# Side-chain replacements in a nanobody modelled against PurS

The target was phosphoribosylformylglycinamidine synthase subunit PurS from Leptospiraceae.

Target sequence: MYIAKIQVVLKESVLDPQGSTVKKVLSEVGEKSVQDVRVGKYIELKIDAPSEEVARKDVERLCDKILVNHIIETYSMNIQKI

Starting nanobody, numbered sequentially: QVQLQESGGGLVQAGDSLRLSCAASGRTDDIKAVGWFRQAPGKEREFVAGILWSSGGTHYADFVKGRFTISRDNVKNTVYLQMNSLKPEDTAVYYCAALVRILDGNTVTHKEYWGQGTQVTVSS

Here is the predicted structure of the unmutated complex.
């Protein structure tokens, strides 16, 4: 059994409307030292696999197909045996 | 470890077409997606179009409105942006960028590699 810990954000090159809205609100309340805000998602997957390498391949396939749009998003992912 | 070279820019008149090319070299096996971006003087860089490396799925910014088409030549590791019905507002430096998978131990991350840019100027 493996757990994949996945952090998904919009690419730095892509405008983040949610982050821009949060930054605007922070500026309006006086927090002007905040230079940028990015808002993303965190996904944990528990997956059965015969090895860590197979687990990584399976999770990457799910990211590529369903969980992440590589055109506008990026992710980091770590695999751990549990 | 990925190098990108744009070409095909130039000076054209409104209504004309241009085809931009982005040639990828180096360690291209880990490319996940390639996108085109543009930056006019005094403006922020903006997304134009992107293509998924494996599936060929595409995505376009709303302002494209069917005028531009992104495509890929798998043999040459080259991505194209066909730009039709060009407007003066399309004047910018056009950049390609590749999103590349990096494995560091048991952690997967991604990095964007950028080309040098090619100037597109559309006169009225």
């Amino acid at each position: 059994m493996y757990i994949a810990k996945i952090q998904v954000v919009l690419k730095e090159s892509v405008l983040d409307p949610q982050g821009s809205t949060v930054k605007k609100v922070l500026s309006e309340v006086g927090e002007k030292s905040v230079q940028d805000v990015r808002v993303g998602k965190y996904i944990e997957l528990k997956i059965d696999a015969p090895s860590e390498e197979v687990a990584r391949k399976d999770v990457e396939r799910l990211c590529d197909k369903i969980l992440v749009n590589h055109i506008i998003e990026t992710y980091s992912m770590n695999i751990q045996k549990i | 470890q990925v190098q990108l070279q744009e070409s095909g820019g130039g000076l054209v008149q409104a209504g004309d077409s241009l085809r931009l090319s982005c040639a990828a070299s180096g360690r291209t096996d880990d490319i996940k997606a390639v996108g085109w971006f543009r930056q006019a003087p005094g403006k922020e860089r903006e997304f134009v179009a992107g293509i998924l490396w494996s599936s060929g799925g595409t995505h376009y910014a709303d302002f494209v409105k069917g005028r531009f088409t992104i495509s890929r030549d798998n043999v040459k590791n080259t991505v194209y942006l066909q730009m039709n019905s060009l407007k003066p507002e399309d004047t910018a430096v056009y950049y390609c960028a590749a999103l590349v998978r990096i494995l560091d131990g048991n952690t997967v991350t991604h990095k964007e590699y950028w080309g040098q840019g090619t100037q597109v100027t559309v006169s009225s």

All structures and binding effects here are model predictions, and experiments might show otherwise.

## V108L

In a word, the predicted effect of V108L in CDR3 was neutral, so the starting design remained the reference. Valine lay against target R56, E60, Y75 and M77 and formed a backbone hydrogen bond with M77. Leucine kept all but the R56 contact, suggesting that either aliphatic side chain could cover this patch.

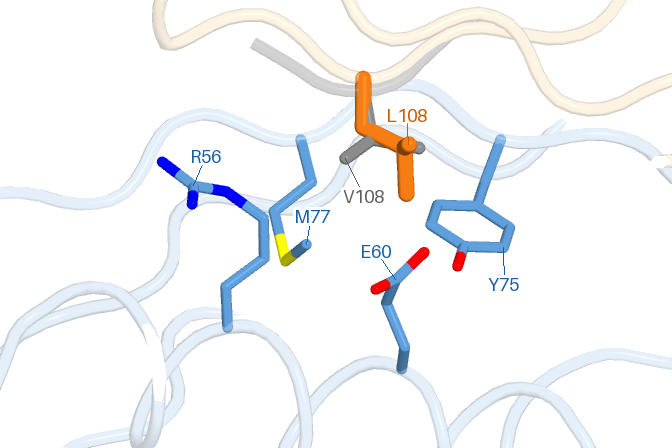
V108L near target R56, E60, Y75 and M77, with the old side chain gray, the new one orange and target residues blue. Here and below, any dashes link polar atoms that lie close in one sampled model; only those that persist from model to model count as bonds in the text.

## L52N

The L52N mutant, altered in CDR2, was judged an improved binder in the prediction and became the reference. Leucine had touched target H70 and I71, whereas asparagine touched only I71, which binder A33 now also reached. The more polar residue may have let the neighbouring CDR1 settle closer to this target loop.

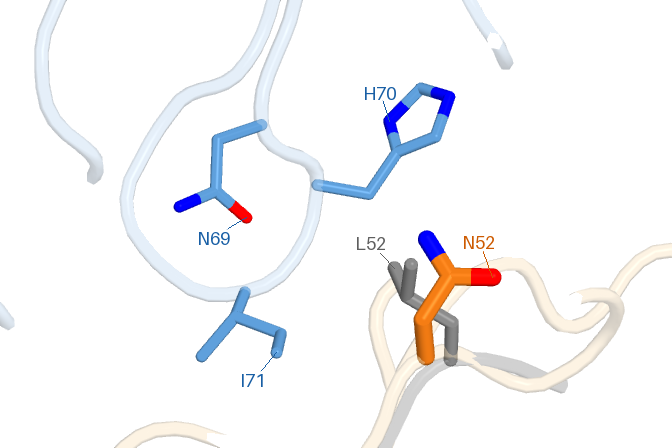
L52N with target N69, H70 and I71.

## N106D

The N106D mutant was predicted to bind about as tightly as the reference and was not retained. In CDR3, asparagine's hydrogen bond to target N78 gave way to a negative charge near target E52. Binder V108 lost target Y75, and binder E112 and W114 lost target S13, which binder R45 picked up. These mostly unfavourable-looking changes did not explain the even outcome.

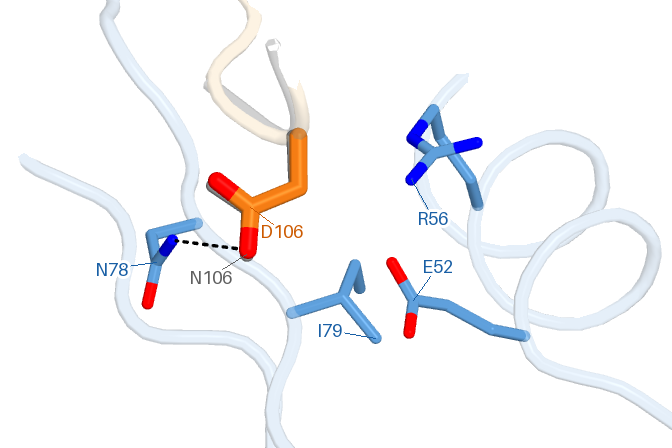
N106D with target E52, R56, N78 and I79.

## G57S

G57S in CDR2 weakened the predicted affinity and was discarded. Glycine and serine both only grazed target I71, so the contacts offered no explanation.

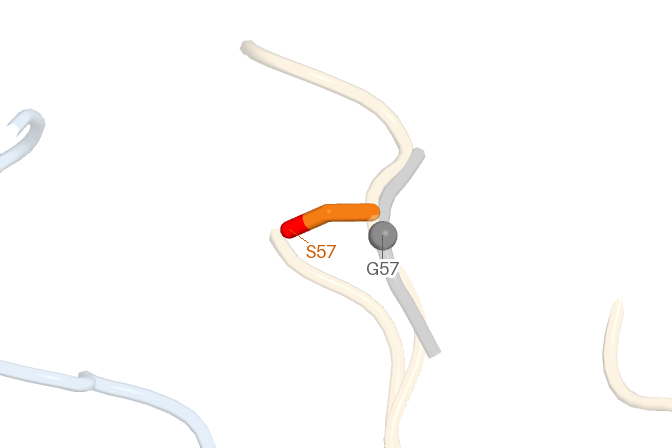
G57S, with no target residue near enough to be drawn.

## R101S

Given R101S in CDR3, the mutant was expected to fall short of the reference. Arginine had rested against target E60 and formed a salt bridge with it, while serine made no lasting target contact. Binder L103 gained contact with target R56, but this apparently did not make up for the lost charge pair.

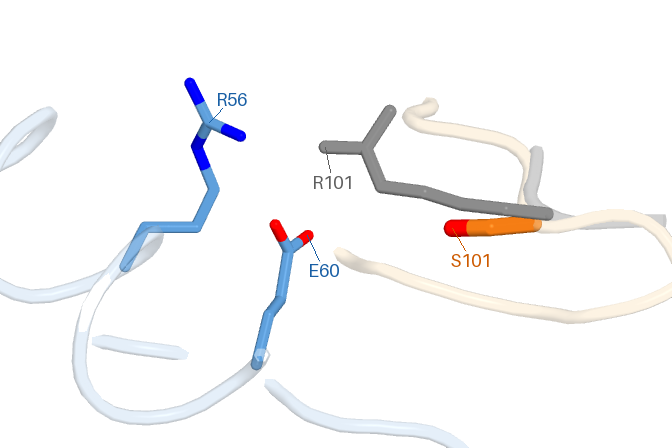
R101S with target R56 and E60.

## L99R

The sequence containing L99R in CDR3 was predicted to bind more loosely than the reference. Leucine had nestled against target K11 and H70. The arginine mutant could not be placed reliably on the target, so its contacts were unknown, although a long, positive side chain would plausibly be unwelcome beside K11.

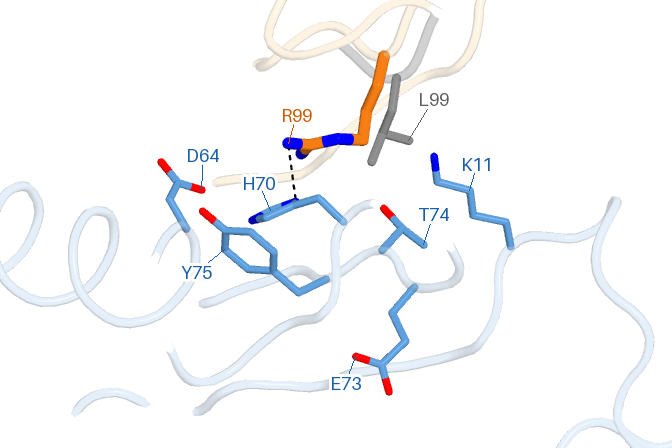
L99R with target K11, D64, H70, E73, T74 and Y75.

## L99F

The predicted effect of L99F was, in short, much worse binding. This mutant also lacked a trustworthy bound structure. Since phenylalanine is hydrophobic and uncharged, the result suggested that leucine's size and shape mattered in the space beside target K11 and H70.

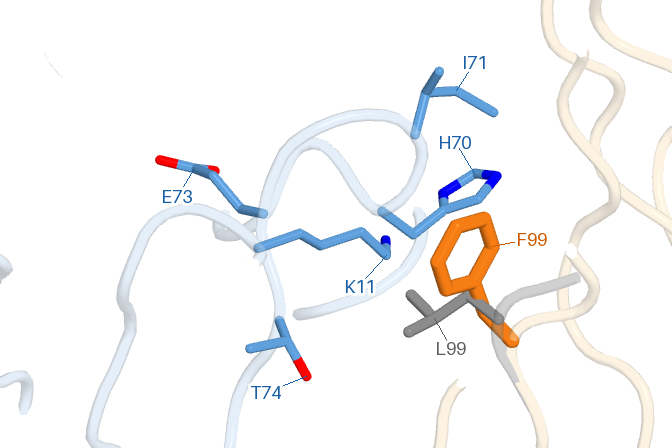
L99F with target K11, H70, I71, E73 and T74.

## H110T

For H110T in CDR3, the computed verdict was a greatly improved binder, which became the reference. Histidine had contacted target H70 and Y75 and hydrogen-bonded to the Y75 backbone. Threonine gave up H70, kept the Y75 interactions and added a backbone-to-backbone hydrogen bond there. Being small and β-branched, it probably helped CDR3 pair with the target strand. Elsewhere, binder F47 reached target V14, while binder E112 and W114 lost target S13.

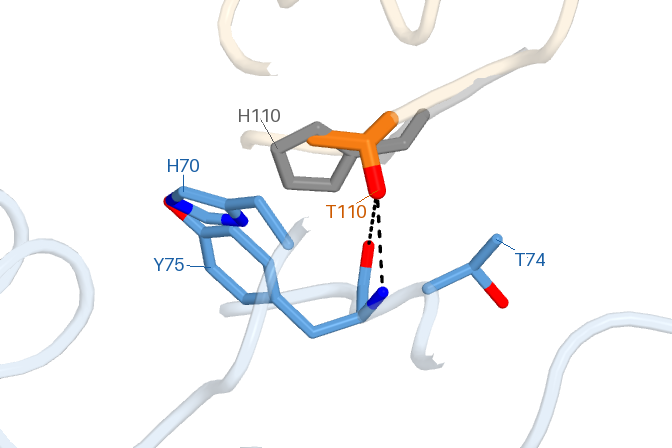
H110T with target H70, T74 and Y75.

## H59M

The H59M mutant, altered in CDR2, was modelled as binding more tightly than the reference and replaced it. Both side chains lay on target I71 and I72, and binder F47 lost its contact with target V14. With no new partners involved, the gain may have come from flexible, nonpolar methionine fitting the isoleucines better than a polar ring did.

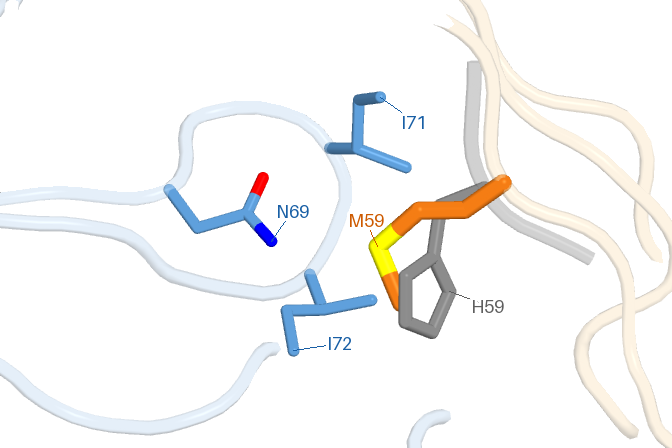
H59M with target N69, I71 and I72.

## G57S in the updated reference

Introduced alongside H110T and H59M, G57S left the predicted affinity essentially as it was and was not kept. Either residue again only brushed target I71. The contacts did not show why the earlier penalty had disappeared.

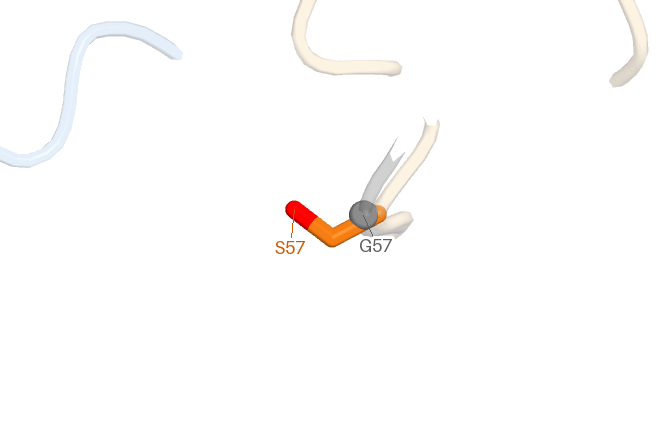
G57S in the updated reference, with no target residue close enough to appear.

## V108A

With V108A, the nanobody was expected to bind less well than the reference. Alanine preserved the backbone hydrogen bond with target M77 but lost valine's packing against R56, E60, Y75 and M77. Binder F37 gained target V14, and binder N106 gained a backbone hydrogen bond with target I79. As leucine had been tolerated earlier, alanine was probably too small for this patch.

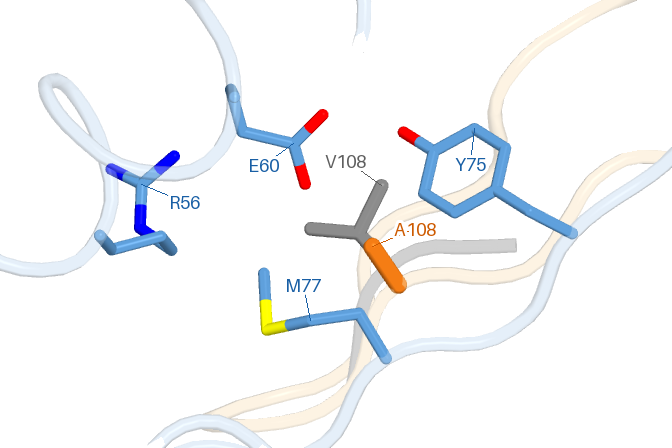
V108A with target R56, E60, Y75 and M77.

## A33L

The sequence carrying A33L in CDR1 was predicted to bind far more loosely. Alanine had sat against target H70 and I71, and no dependable complex emerged with leucine. The site likely had little room beyond a methyl group.

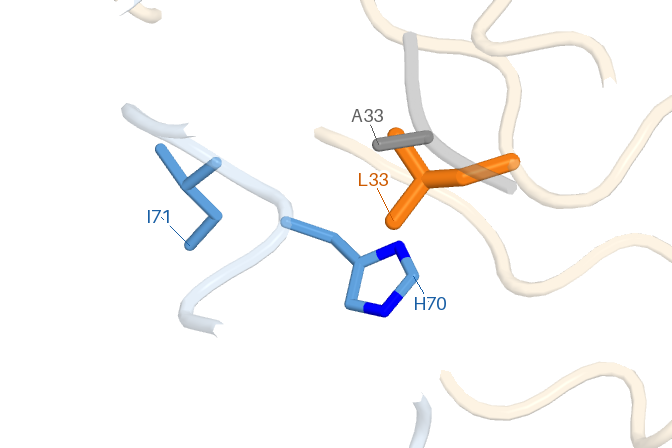
A33L with target H70 and I71.

## R101L

Put briefly, R101L made predicted binding worse. Leucine still touched target E60 but could not form the salt bridge, and binder V108 lost its own E60 contact. Removing arginine also removed a positive charge near target R56, yet the attraction to E60 seemed to have outweighed that repulsion.

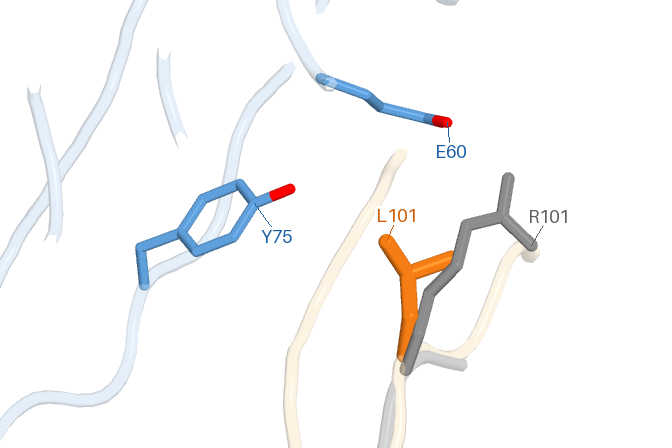
R101L with target E60 and Y75.

## L99K

The L99K mutant was judged a severely impaired binder in the prediction. Leucine's packing on target K11, H70 and T74 was replaced by hydrogen bonds to the H70 and E73 backbones, with lysine's charge close to K11. Binder K32, F37 and N106 gained contacts, but R45 lost target S13, V108 lost target Y75, and T110 lost a hydrogen bond to the Y75 backbone. Together with the arginine and phenylalanine results, this pointed to a site suited to a medium-sized aliphatic residue.

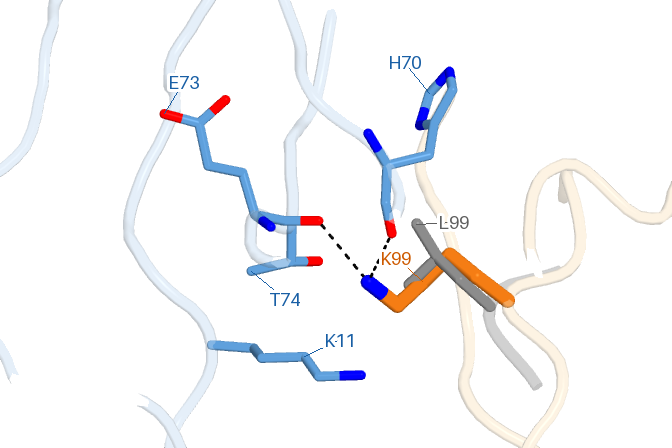
L99K with target K11, H70, E73 and T74.

## T109S

The T109S mutant was computed to bind about as tightly as the reference, which stayed in place. Both residues contacted target S76 from CDR3, so threonine's methyl group appeared to contribute little.

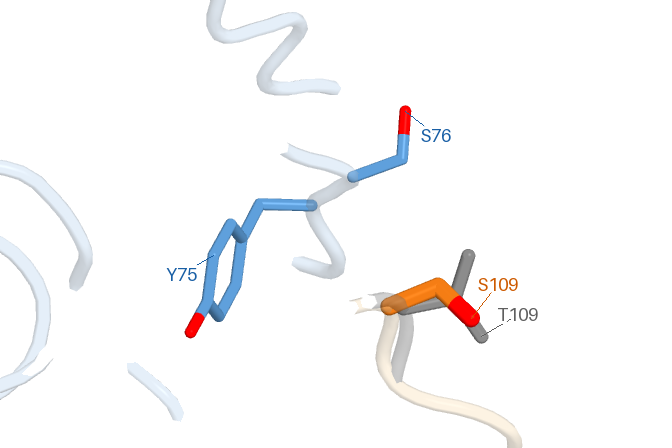
T109S with target Y75 and S76.

## G50Q

G50Q in CDR2 sharply weakened the predicted affinity. Glycine had been only just in contact with target I71, and glutamine merely skimmed H70 and I71. However, binder K32 lost H70 and binder A33 lost both H70 and I71, although W114 regained target S13. The added bulk probably pushed the target loop away from CDR1.

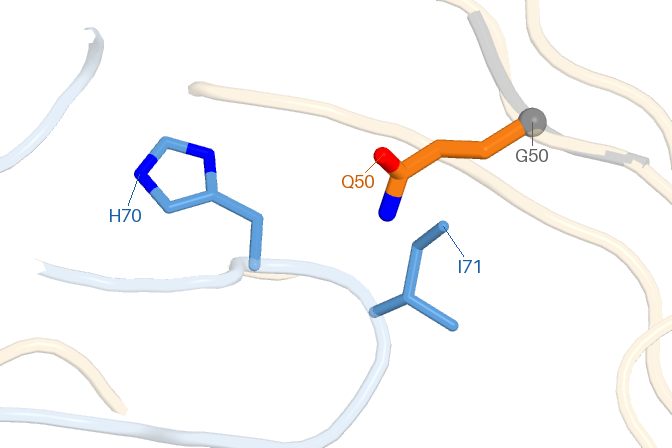
G50Q with target H70 and I71, showing the old binder overlaid on the new pose.

## R101H

Given R101H, the mutant was expected to fall far short of the reference. Histidine lost the packing and salt bridge with target E60 and only lightly touched Y75, while binder N106 gained a backbone hydrogen bond with target I79. Shorter and mostly uncharged, it shared the missing charge pair with serine and leucine, though the contacts did not explain its larger penalty.

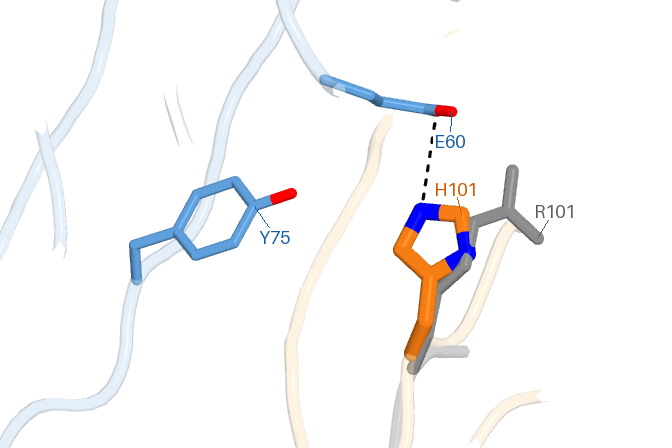
R101H with target E60 and Y75.

## Final design

The best design carried L52N, H110T and H59M. It was predicted to bind far better than the starting nanobody, and its interface was modelled with confidence.

Final sequence: QVQLQESGGGLVQAGDSLRLSCAASGRTDDIKAVGWFRQAPGKEREFVAGINWSSGGTMYADFVKGRFTISRDNVKNTVYLQMNSLKPEDTAVYYCAALVRILDGNTVTTKEYWGQGTQVTVSS

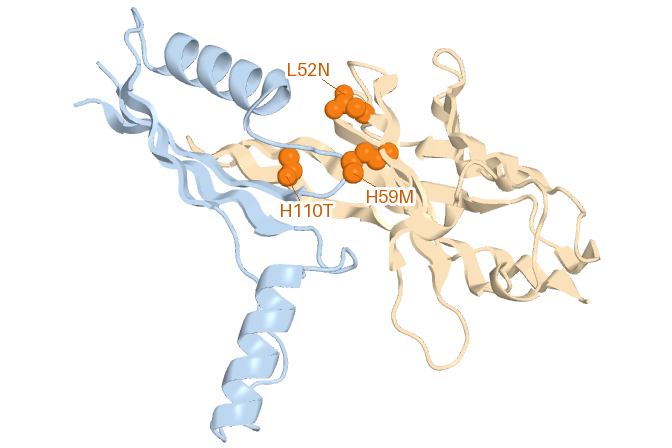
The final complex, with the target pale blue, the binder pale orange and side chains that differ from the start as orange spheres.

## What the predictions favoured against PurS

Along the target strand, the predictions favoured backbone pairing of binder 108 with M77 and binder 110 with Y75. Threonine suited 110 much better than histidine, and 108 needed more bulk than alanine, with valine or leucine serving equally. Binder 109 accepted threonine or serine, and 106 asparagine or aspartate.

Around the target's H70–I72 loop, they favoured methionine over histidine at binder 59, asparagine over leucine at 52, and very small residues at 33 and 50, where added bulk was costly. Binder 99 did best as leucine, against target K11, H70 and T74, and the positive or aromatic replacements tried there were ones to avoid. Serine at 57 offered no benefit.

Among the charge pairs, arginine at binder 101, bridging to target E60, outperformed every alternative tried. The salt bridges from binder K32 to target D64 and from binder E112 to target K11 persisted in the final model, as did framework contacts with target S13 and I71, but their importance was not tested.